# Fitting a minibinder to a Lactobacillaceae sigma factor

The target is an RNA polymerase sigma factor from Lactobacillaceae, possibly just one domain of it. Sigma factors direct bacterial RNA polymerase to promoters. The site is largely helical, mixing aromatic and aliphatic side chains with many arginines.

Target sequence: MELRGYLIKRGASLEVAEDIVQDTFMKVLEMELVLPPEKLRPYLYRIVWSTYIDWCRRENRWEQLVNEALGPNLETTSFPTSPFLIELTGSLRRLRPHEQQLLVYRYHQRWSMRRIARVLGTSPAAVKMRLQRLQRKLRKYLEED

Starting binder, 85 residues: SDDRKFVKEMKLKSGYTLKLYKSKFNGKSIYELEIYDKNGNQVLPSVFLIYDEDDDDYEIFYSDPNFSPSEEAFLILLVLILLIP

This is the structural model for those sequences.
């Protein structure tokens, strides 16, 4: 099954992948969220991924989450047809390691501002300000002018 | 679909052009990012982001599921960069 294979490639066991895929279909069948047909398939992949991340949190598998986010693939992709993404990873490498970690926590790991603040020993408002500063810094690196 | 509204365009130093559109489904904003090379060819499947204003939370999806989670995170970041003032 395509969704199952997706999760297995990203570190899920077969049993966990099957459970998450089944749970995802049950959730979608219970929803009244209506999406255009061309958006439904990508949305299913998004749900299985976020469900797997939540499972990793509940099972206290922090090392697996960190390795997925910070492993050798931050700068490279298994998707070989995207020269655009390869070029853009150079902008991420110009950030300091701590800045890259913050983006990983927020956008790859999907941690709340409160959770990031707890780990970093700061306030959620300070985390939000740091993320906005990073976004503006990356825009400056990327935008023509 | 023709119900999307243009939000912003940004040209990158590398020569790519980013175009951002917005539509609504079920009370949530759906942002659509299109990425073009300097010849006007779309170089990636459109990237979609659903933003829940009430929870200040977002979900991303796209038409091609082959992107890695790290690639997805970077695409989320590009959409958000276009949205900041």
């Amino acid at each position: 099954m395509e969704l199952r294979g997706y999760l297995i490639k990203r570190g899920a066991s077969l049993e966990v992948a099957e459970d998450i895929v089944q749970d995802t279909f049950m959730k979608v069948l219970e929803m009244e969220l209506v999406l255009p047909p061309e958006k439904l398939r990508p949305y299913l992949y998004r749900i299985v991924w976020s469900t797997y991340i939540d499972w990793c949190r509940r099972e206290n598998r922090w090392e697996q989450l960190v390795n997925e986010a910070l492993g050798p693939n931050l700068e490279t992709t298994s998707f070989p047809t995207s020269p655009f993404l390869i070029e853009l990873t150079g902008s991420l490498r110009r950030l300091r390691p701590h800045e890259q970690q913050l983006l990983v926590y927020r956008y790859h790991q999907r941690w709340s501002m409160r959770r990031i603040a707890r780990v970093l020993g700061t306030s959620p408002a300070a985390v939000k300000m740091r993320l906005q500063r990073l976004q503006r810094k990356l825009r400056k690196y990327l935008e023509e002018d | 679909s023709d119900d999307r509204k243009f939000v912003k365009e940004m040209k990158l130093k590398s020569g790519y052009t980013l175009k951002l559109y917005k539509s609504k489904f079920n009370g949530k904003s759906i942002y659509e990012l299109e990425i073009y090379d300097k010849n006007g060819n779309q170089v990636l499947p459109s990237v979609f982001l659903i933003y829940d204003e009430d929870d200040d939370d977002y979900e991303i999806f796209y038409s091609d599921p082959n992107f890695s989670p790290s690639e997805e995170a970077f695409l989320i970041l590009l959409v958000l960069i276009l949205l900041i003032p």

Every structure and binding effect described here is computed, not measured. Swaps always name binder residues, and the starting binder is the first running best.

## L12V + F67A + L77F + P85N

In the binder's first strand, L12 touches target F84 and L142, while helix residue L77 meets target L103, Y107 and L138. Loop residues F67 and P85 make backbone hydrogen bonds to target R10 and R139, respectively.

The predicted affinity of this design trails that of the running best. The pose shifts, V12 and N85 only graze the target, A67 disengages, and F77 retains just target Y107. Thinner hydrophobic packing is a plausible cause.

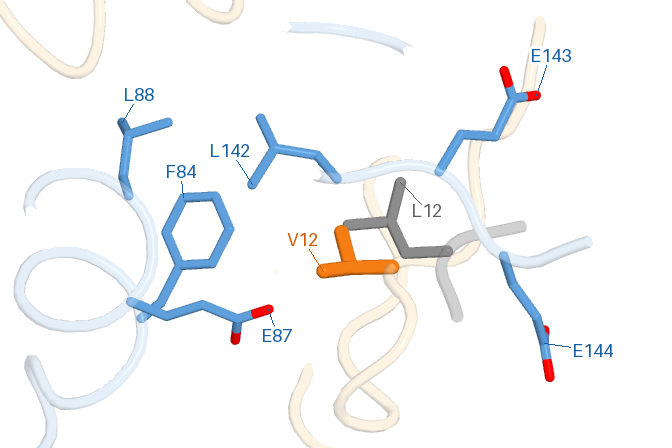
L12V near target F84 and L142, with the old side chain gray, the new one orange and target residues blue. Throughout, dashed lines are the polar contacts of just the one model drawn; the text follows the consensus of the predictions, so the two can differ.

## L18F + F74Y

Strand residue L18 rests against target F84, and helix residue F74 against target L88 and L92.

Binding is expected to decrease relative to the running best. F18 keeps its partner, and Y74 adds a hydrogen bond to target T89, but the pose moves and A73 leaves target Y107. A hydroxyl may be awkward among leucines, though neither swap is isolated.

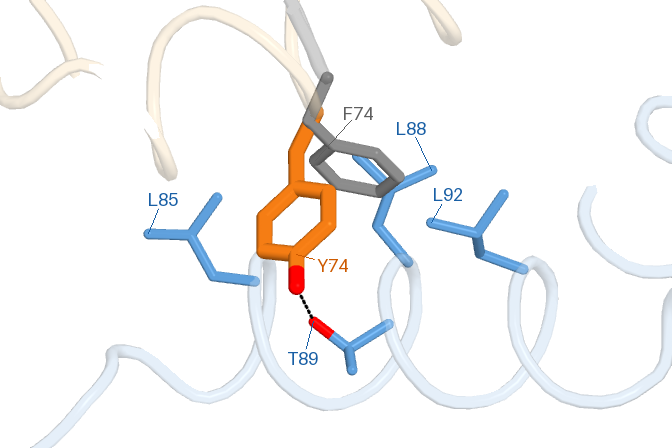
F74Y among target L85, L88, T89 and L92, with the old binder laid onto the new pose.

## L12Q + F74Y

L12 starts against target F84 and L142, and F74 against target L88 and L92.

This pair likely disfavors complex formation. Q12 trades its packing for a hydrogen bond to the backbone of target L142, and Y74 relocates to target L103, Y107 and H108. Both swaps bring polar groups to greasy surfaces, which may explain the setback.

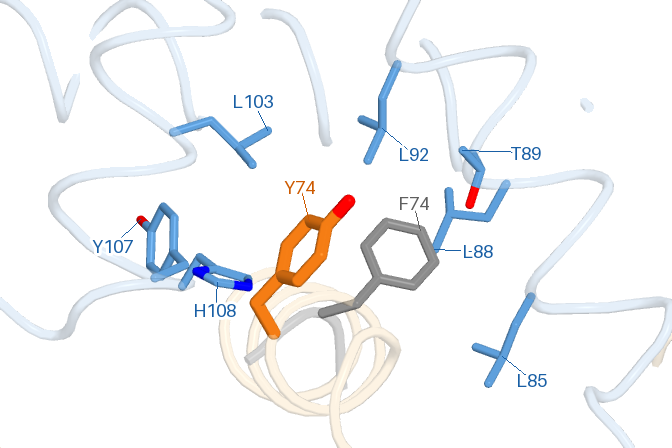
F74Y with target L88, L92, L103, Y107 and H108.

## L12F + L80H

L12 contacts target F84 and L142, and helix residue L80 leans on target Y107.

The modelled affinity exceeds that of the running best, and both swaps carry forward. In a shifted pose, F12 keeps the old partners and reaches target E87, while H80 hydrogen-bonds to target Y107 and touches Q135. Broader nonpolar coverage and a well-placed polar ring could each contribute.

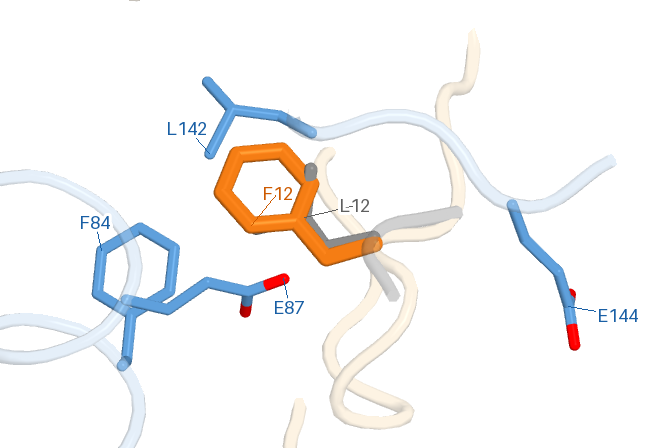
L12F beside target F84, E87 and L142, with the old binder laid onto the new pose.

## K8D + K13Y + S14K + L44V

Strand residue K8 sits near the like charge of target R139. In the loops, K13 hydrogen-bonds to the backbone of target Y141 and L142, S14 bonds to target E87, and L44 touches target P80.

Binding is expected to fall far below the running best. D8 and K14 form salt bridges with target R139 and E87, respectively, but Y13 loses the backbone bonds and V44 makes little contact. The new charge pairs apparently cannot compensate for the disturbed anchoring.

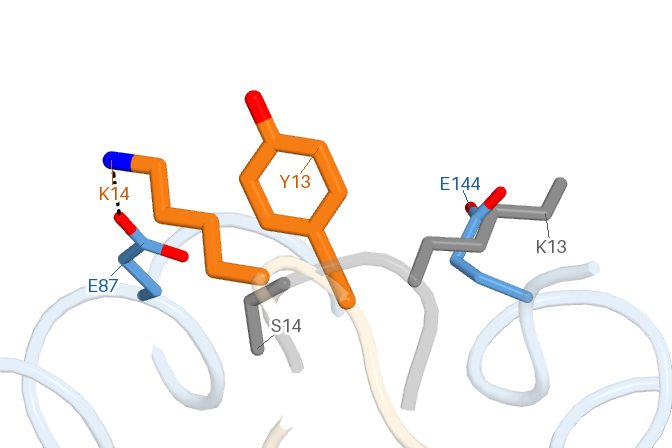
K13Y and S14K near target E87 and E144, with the old binder laid onto the new pose.

## S68Y + L82Y

Loop residue S68 touches target Y6, and helix residue L82 brushes target R139.

These swaps likely disfavor complex formation strongly. Y68 finds target W49 and Y82 finds target L142, but K11 loses its backbone bond to target E144. The bulky rings may push the binder out of register.

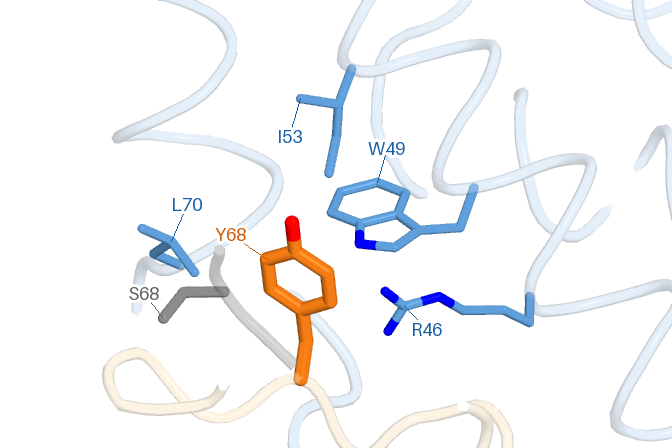
S68Y near target W49, with the old binder laid onto the new pose.

## D56E + A73K

Strand residue D56 makes a backbone hydrogen bond to target R106, and helix residue A73 lies against target Y107 and H108.

Predicted affinity roughly equals that of the running best, which stays. E56 loses its contact. K73 keeps its neighbors and reaches target R110, where like charges may offset the added packing.

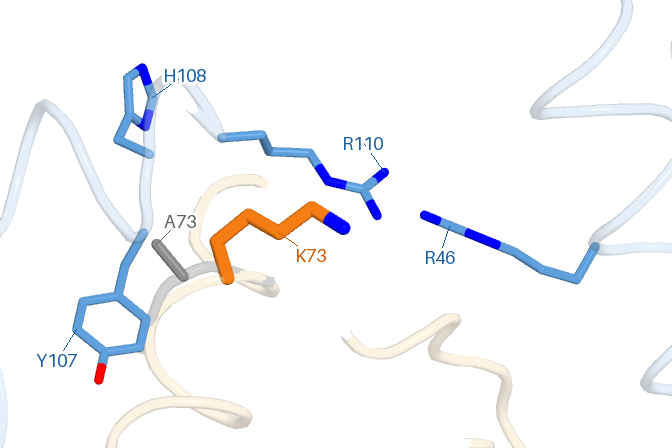
A73K beside target Y107, H108 and R110.

## N66G + I76R

Loop residue N66 skims target P42 and S78, while helix residue I76 touches target Y107.

Binding is expected to increase, making this the running best. G66 has little contact. R76 hydrogen-bonds to the backbone of target Y107 and lies along target R110 despite their shared charge. Binder E59 gains a salt bridge to that arginine, perhaps easing the repulsion, and glycine may help the loop adjust.

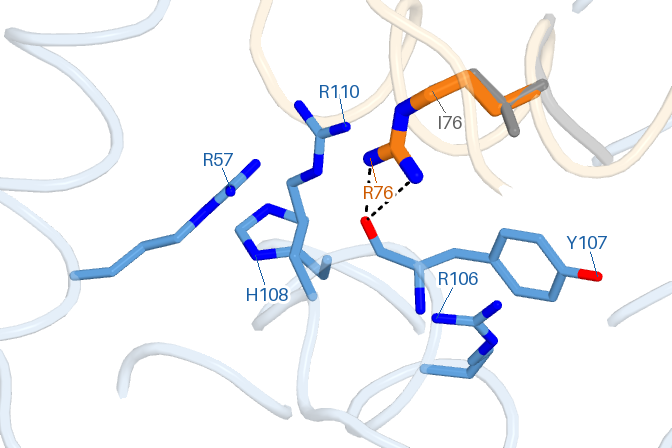
I76R near target Y107 and R110.

## F61I + H80M

Strand residue F61 contacts target K39, P42, Y43 and R46, and H80 hydrogen-bonds to target Y107.

The pair likely disfavors complex formation by a wide margin. I61 has no lasting contact, and M80 still touches target Y107 but loses the hydrogen bond and target Q135. Either loss, or their combination, could be responsible.

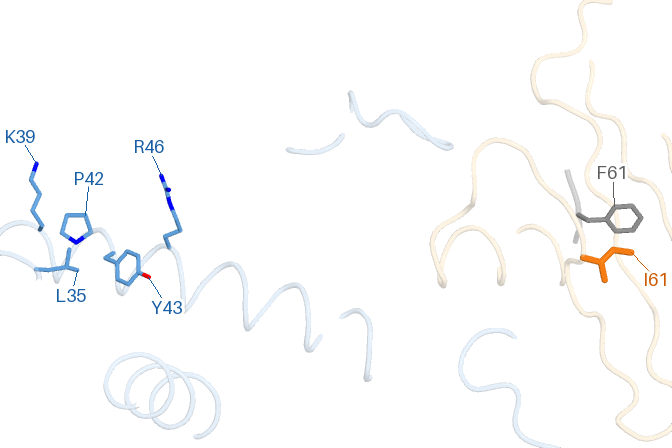
F61I near target K39, P42, Y43 and R46.

## K11R + P65V

Strand residue K11 pairs backbone to backbone with target E144, while loop residue P65 has no stable partner.

Computed affinity matches that of the running best, so neither swap is kept. R11 preserves the pairing and adds a salt bridge to target E144, and V65 stays unengaged. The bridge may be too exposed to add much.

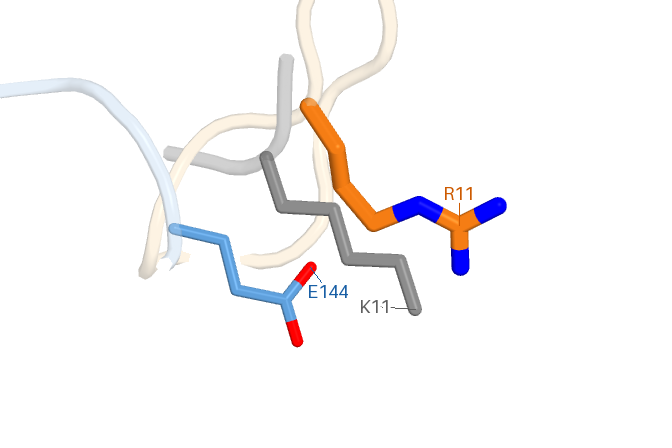
K11R beside target E144.

## F48V + I60V + Y62G + P69E

Strand residue F48 touches target K39. Strand residues I60 and Y62 graze target R46 and P42, respectively, and helix residue P69 brushes target W49 and H108.

Binding is expected to stay level, leaving the running best in place. V48, V60 and G62 make no lasting contacts, and E69 remains marginal. These side chains probably contribute little in this pose.

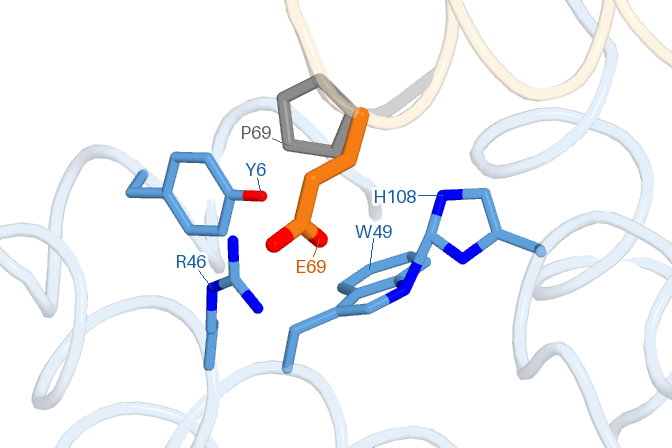
P69E near target Y6, W49 and H108, with the old binder laid onto the new pose.

## N26F + L44Q + F48Q + I84V

Loop residues N26 and L44 have only glancing contacts, and F48 touches target K39. Near the binder's end, I84 meets target Q132 and R136 and makes a backbone hydrogen bond to R139.

This set likely favors complex formation and becomes the running best. F26 settles against target M31 and I47, V84 adds target Q135, and both glutamines make little contact. As the pose shifts, binder F25 also reaches target I47, and K28 pairs with target D54. The new hydrophobic patch may explain the gain, though no swap is isolated.

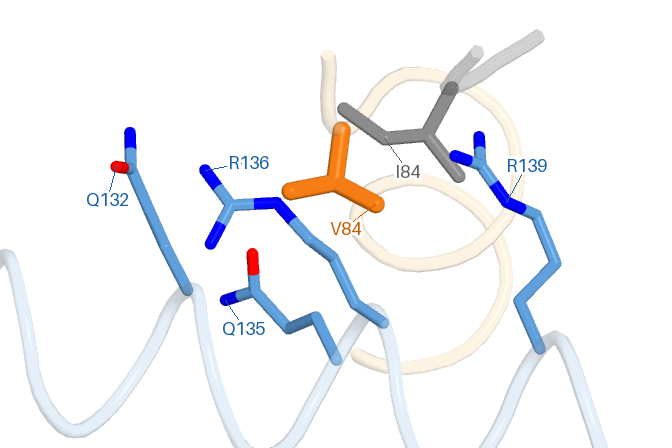
I84V among target Q132, Q135, R136 and R139.

## F61I + F74M

F61 now lies against target Y45, R46 and W49, with a backbone bond to Y6. F74 contacts target P80, L88, T89 and L92.

Predicted affinity is about equal, and the running best stands. M74 keeps most of its partners, suggesting that a flexible nonpolar chain suffices. I61 disengages again, so the earlier collapse may reflect H80M or the different pose.

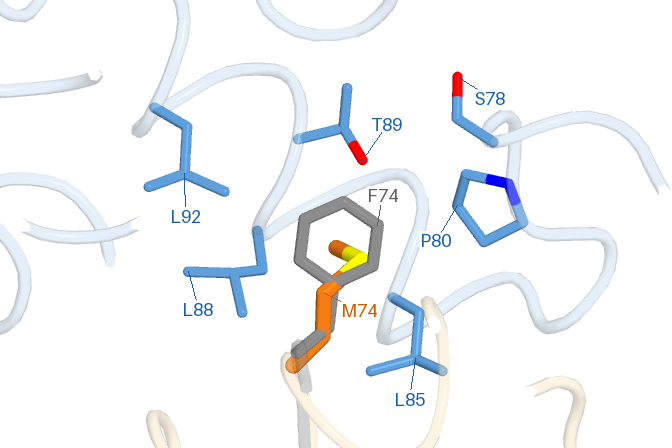
F74M among target P80, L85, L88, T89 and L92.

## Q48N + L77M

Q48 skims target P42 and R46, while L77 nestles among target L88, L92, L103, Y107 and L138.

Binding is expected to hold level, and neither swap is retained. N48 loses a faint contact, and M77 keeps all its partners except target L138. Methionine seems an adequate stand-in for leucine here.

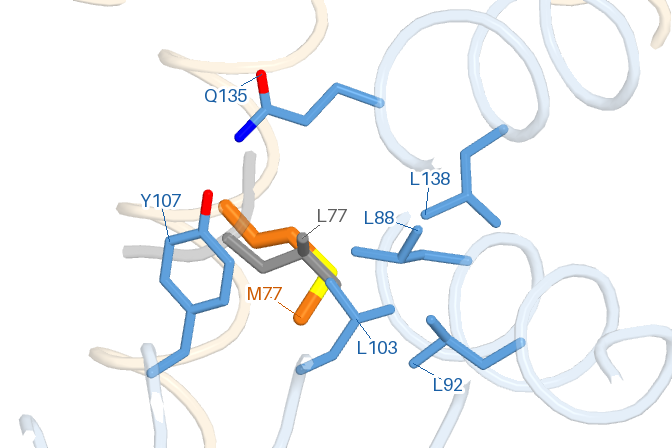
L77M among target L88, L92, L103, Y107 and L138.

## D2P + F25E + E59T + F61I

Loop residue D2 and strand residue E59 form salt bridges with target K39 and R110, respectively. Strand residue F25 touches target Y43, R46 and I47, and F61 touches target Y45, R46 and W49.

These swaps likely leave complex formation unaffected, and the running best remains. Both bridges vanish, but E25 forms one with target R46, and I61 holds target R46 and W49. Gains and losses may cancel.

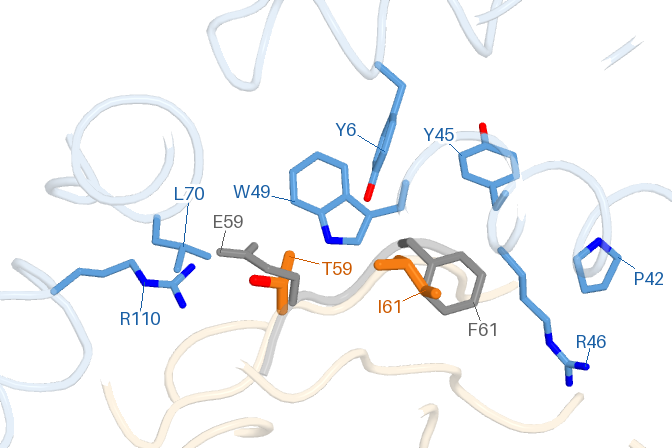
F61I and E59T near target R46, W49 and R110.

## K13H + S70H

K13 pairs backbone to backbone with target L142, and helix residue S70 grazes target T77, S78 and H108.

Modelled affinity equals that of the running best, so these swaps are dropped. H13 preserves the pairing and bonds to the backbone of target E143, while H70 touches target L74. The pairing may matter more than the side chain carrying it.

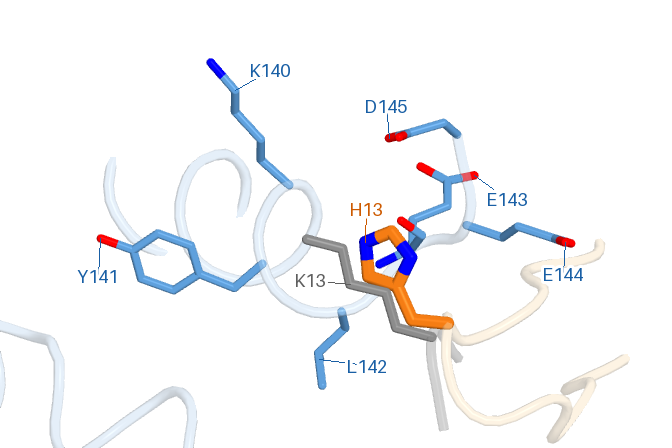
K13H beside target L142, E143 and E144.

## The overall best design

The best design carries L12F + N26F + L44Q + F48Q + N66G + I76R + L80H + I84V. It is predicted to bind far better than the start, with a confidently modelled interface.

Final sequence: SDDRKFVKEMKFKSGYTLKLYKSKFFGKSIYELEIYDKNGNQVQPSVQLIYDEDDDDYEIFYSDPGFSPSEEAFLRLLVHILLVP

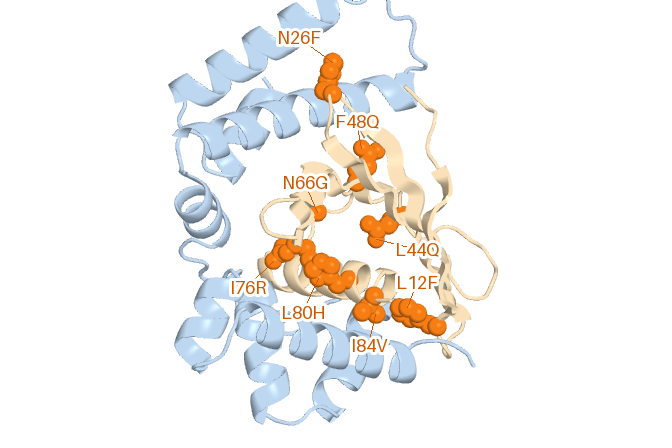
The final complex, with the target pale blue, the binder pale orange and side chains that differ from the start as orange spheres.

## What this target wants

The predictions favor a binder helix with nonpolar side chains at 74, 75, 77, 78 and 81, covering target F84, L88, L92, L138 and their neighbors. Methionine is tolerated at 74 or 77. Beside this core, they favor hydrogen bonding to target Y107 from binder H80 and R76. They also favor phenylalanine at binder 12 against target F84 and at 26 against target M31 and I47, with backbone pairing from binder 11 and 13 to target E144 and L142. The favored swaps all arrive in groups, so individual credit is uncertain.

The predictions argue against designs with small or polar residues at binder 12, tyrosine at 74, or tyrosines at both 68 and 82. Extra salt bridges bring no dependable gain, especially when backbone pairing is lost.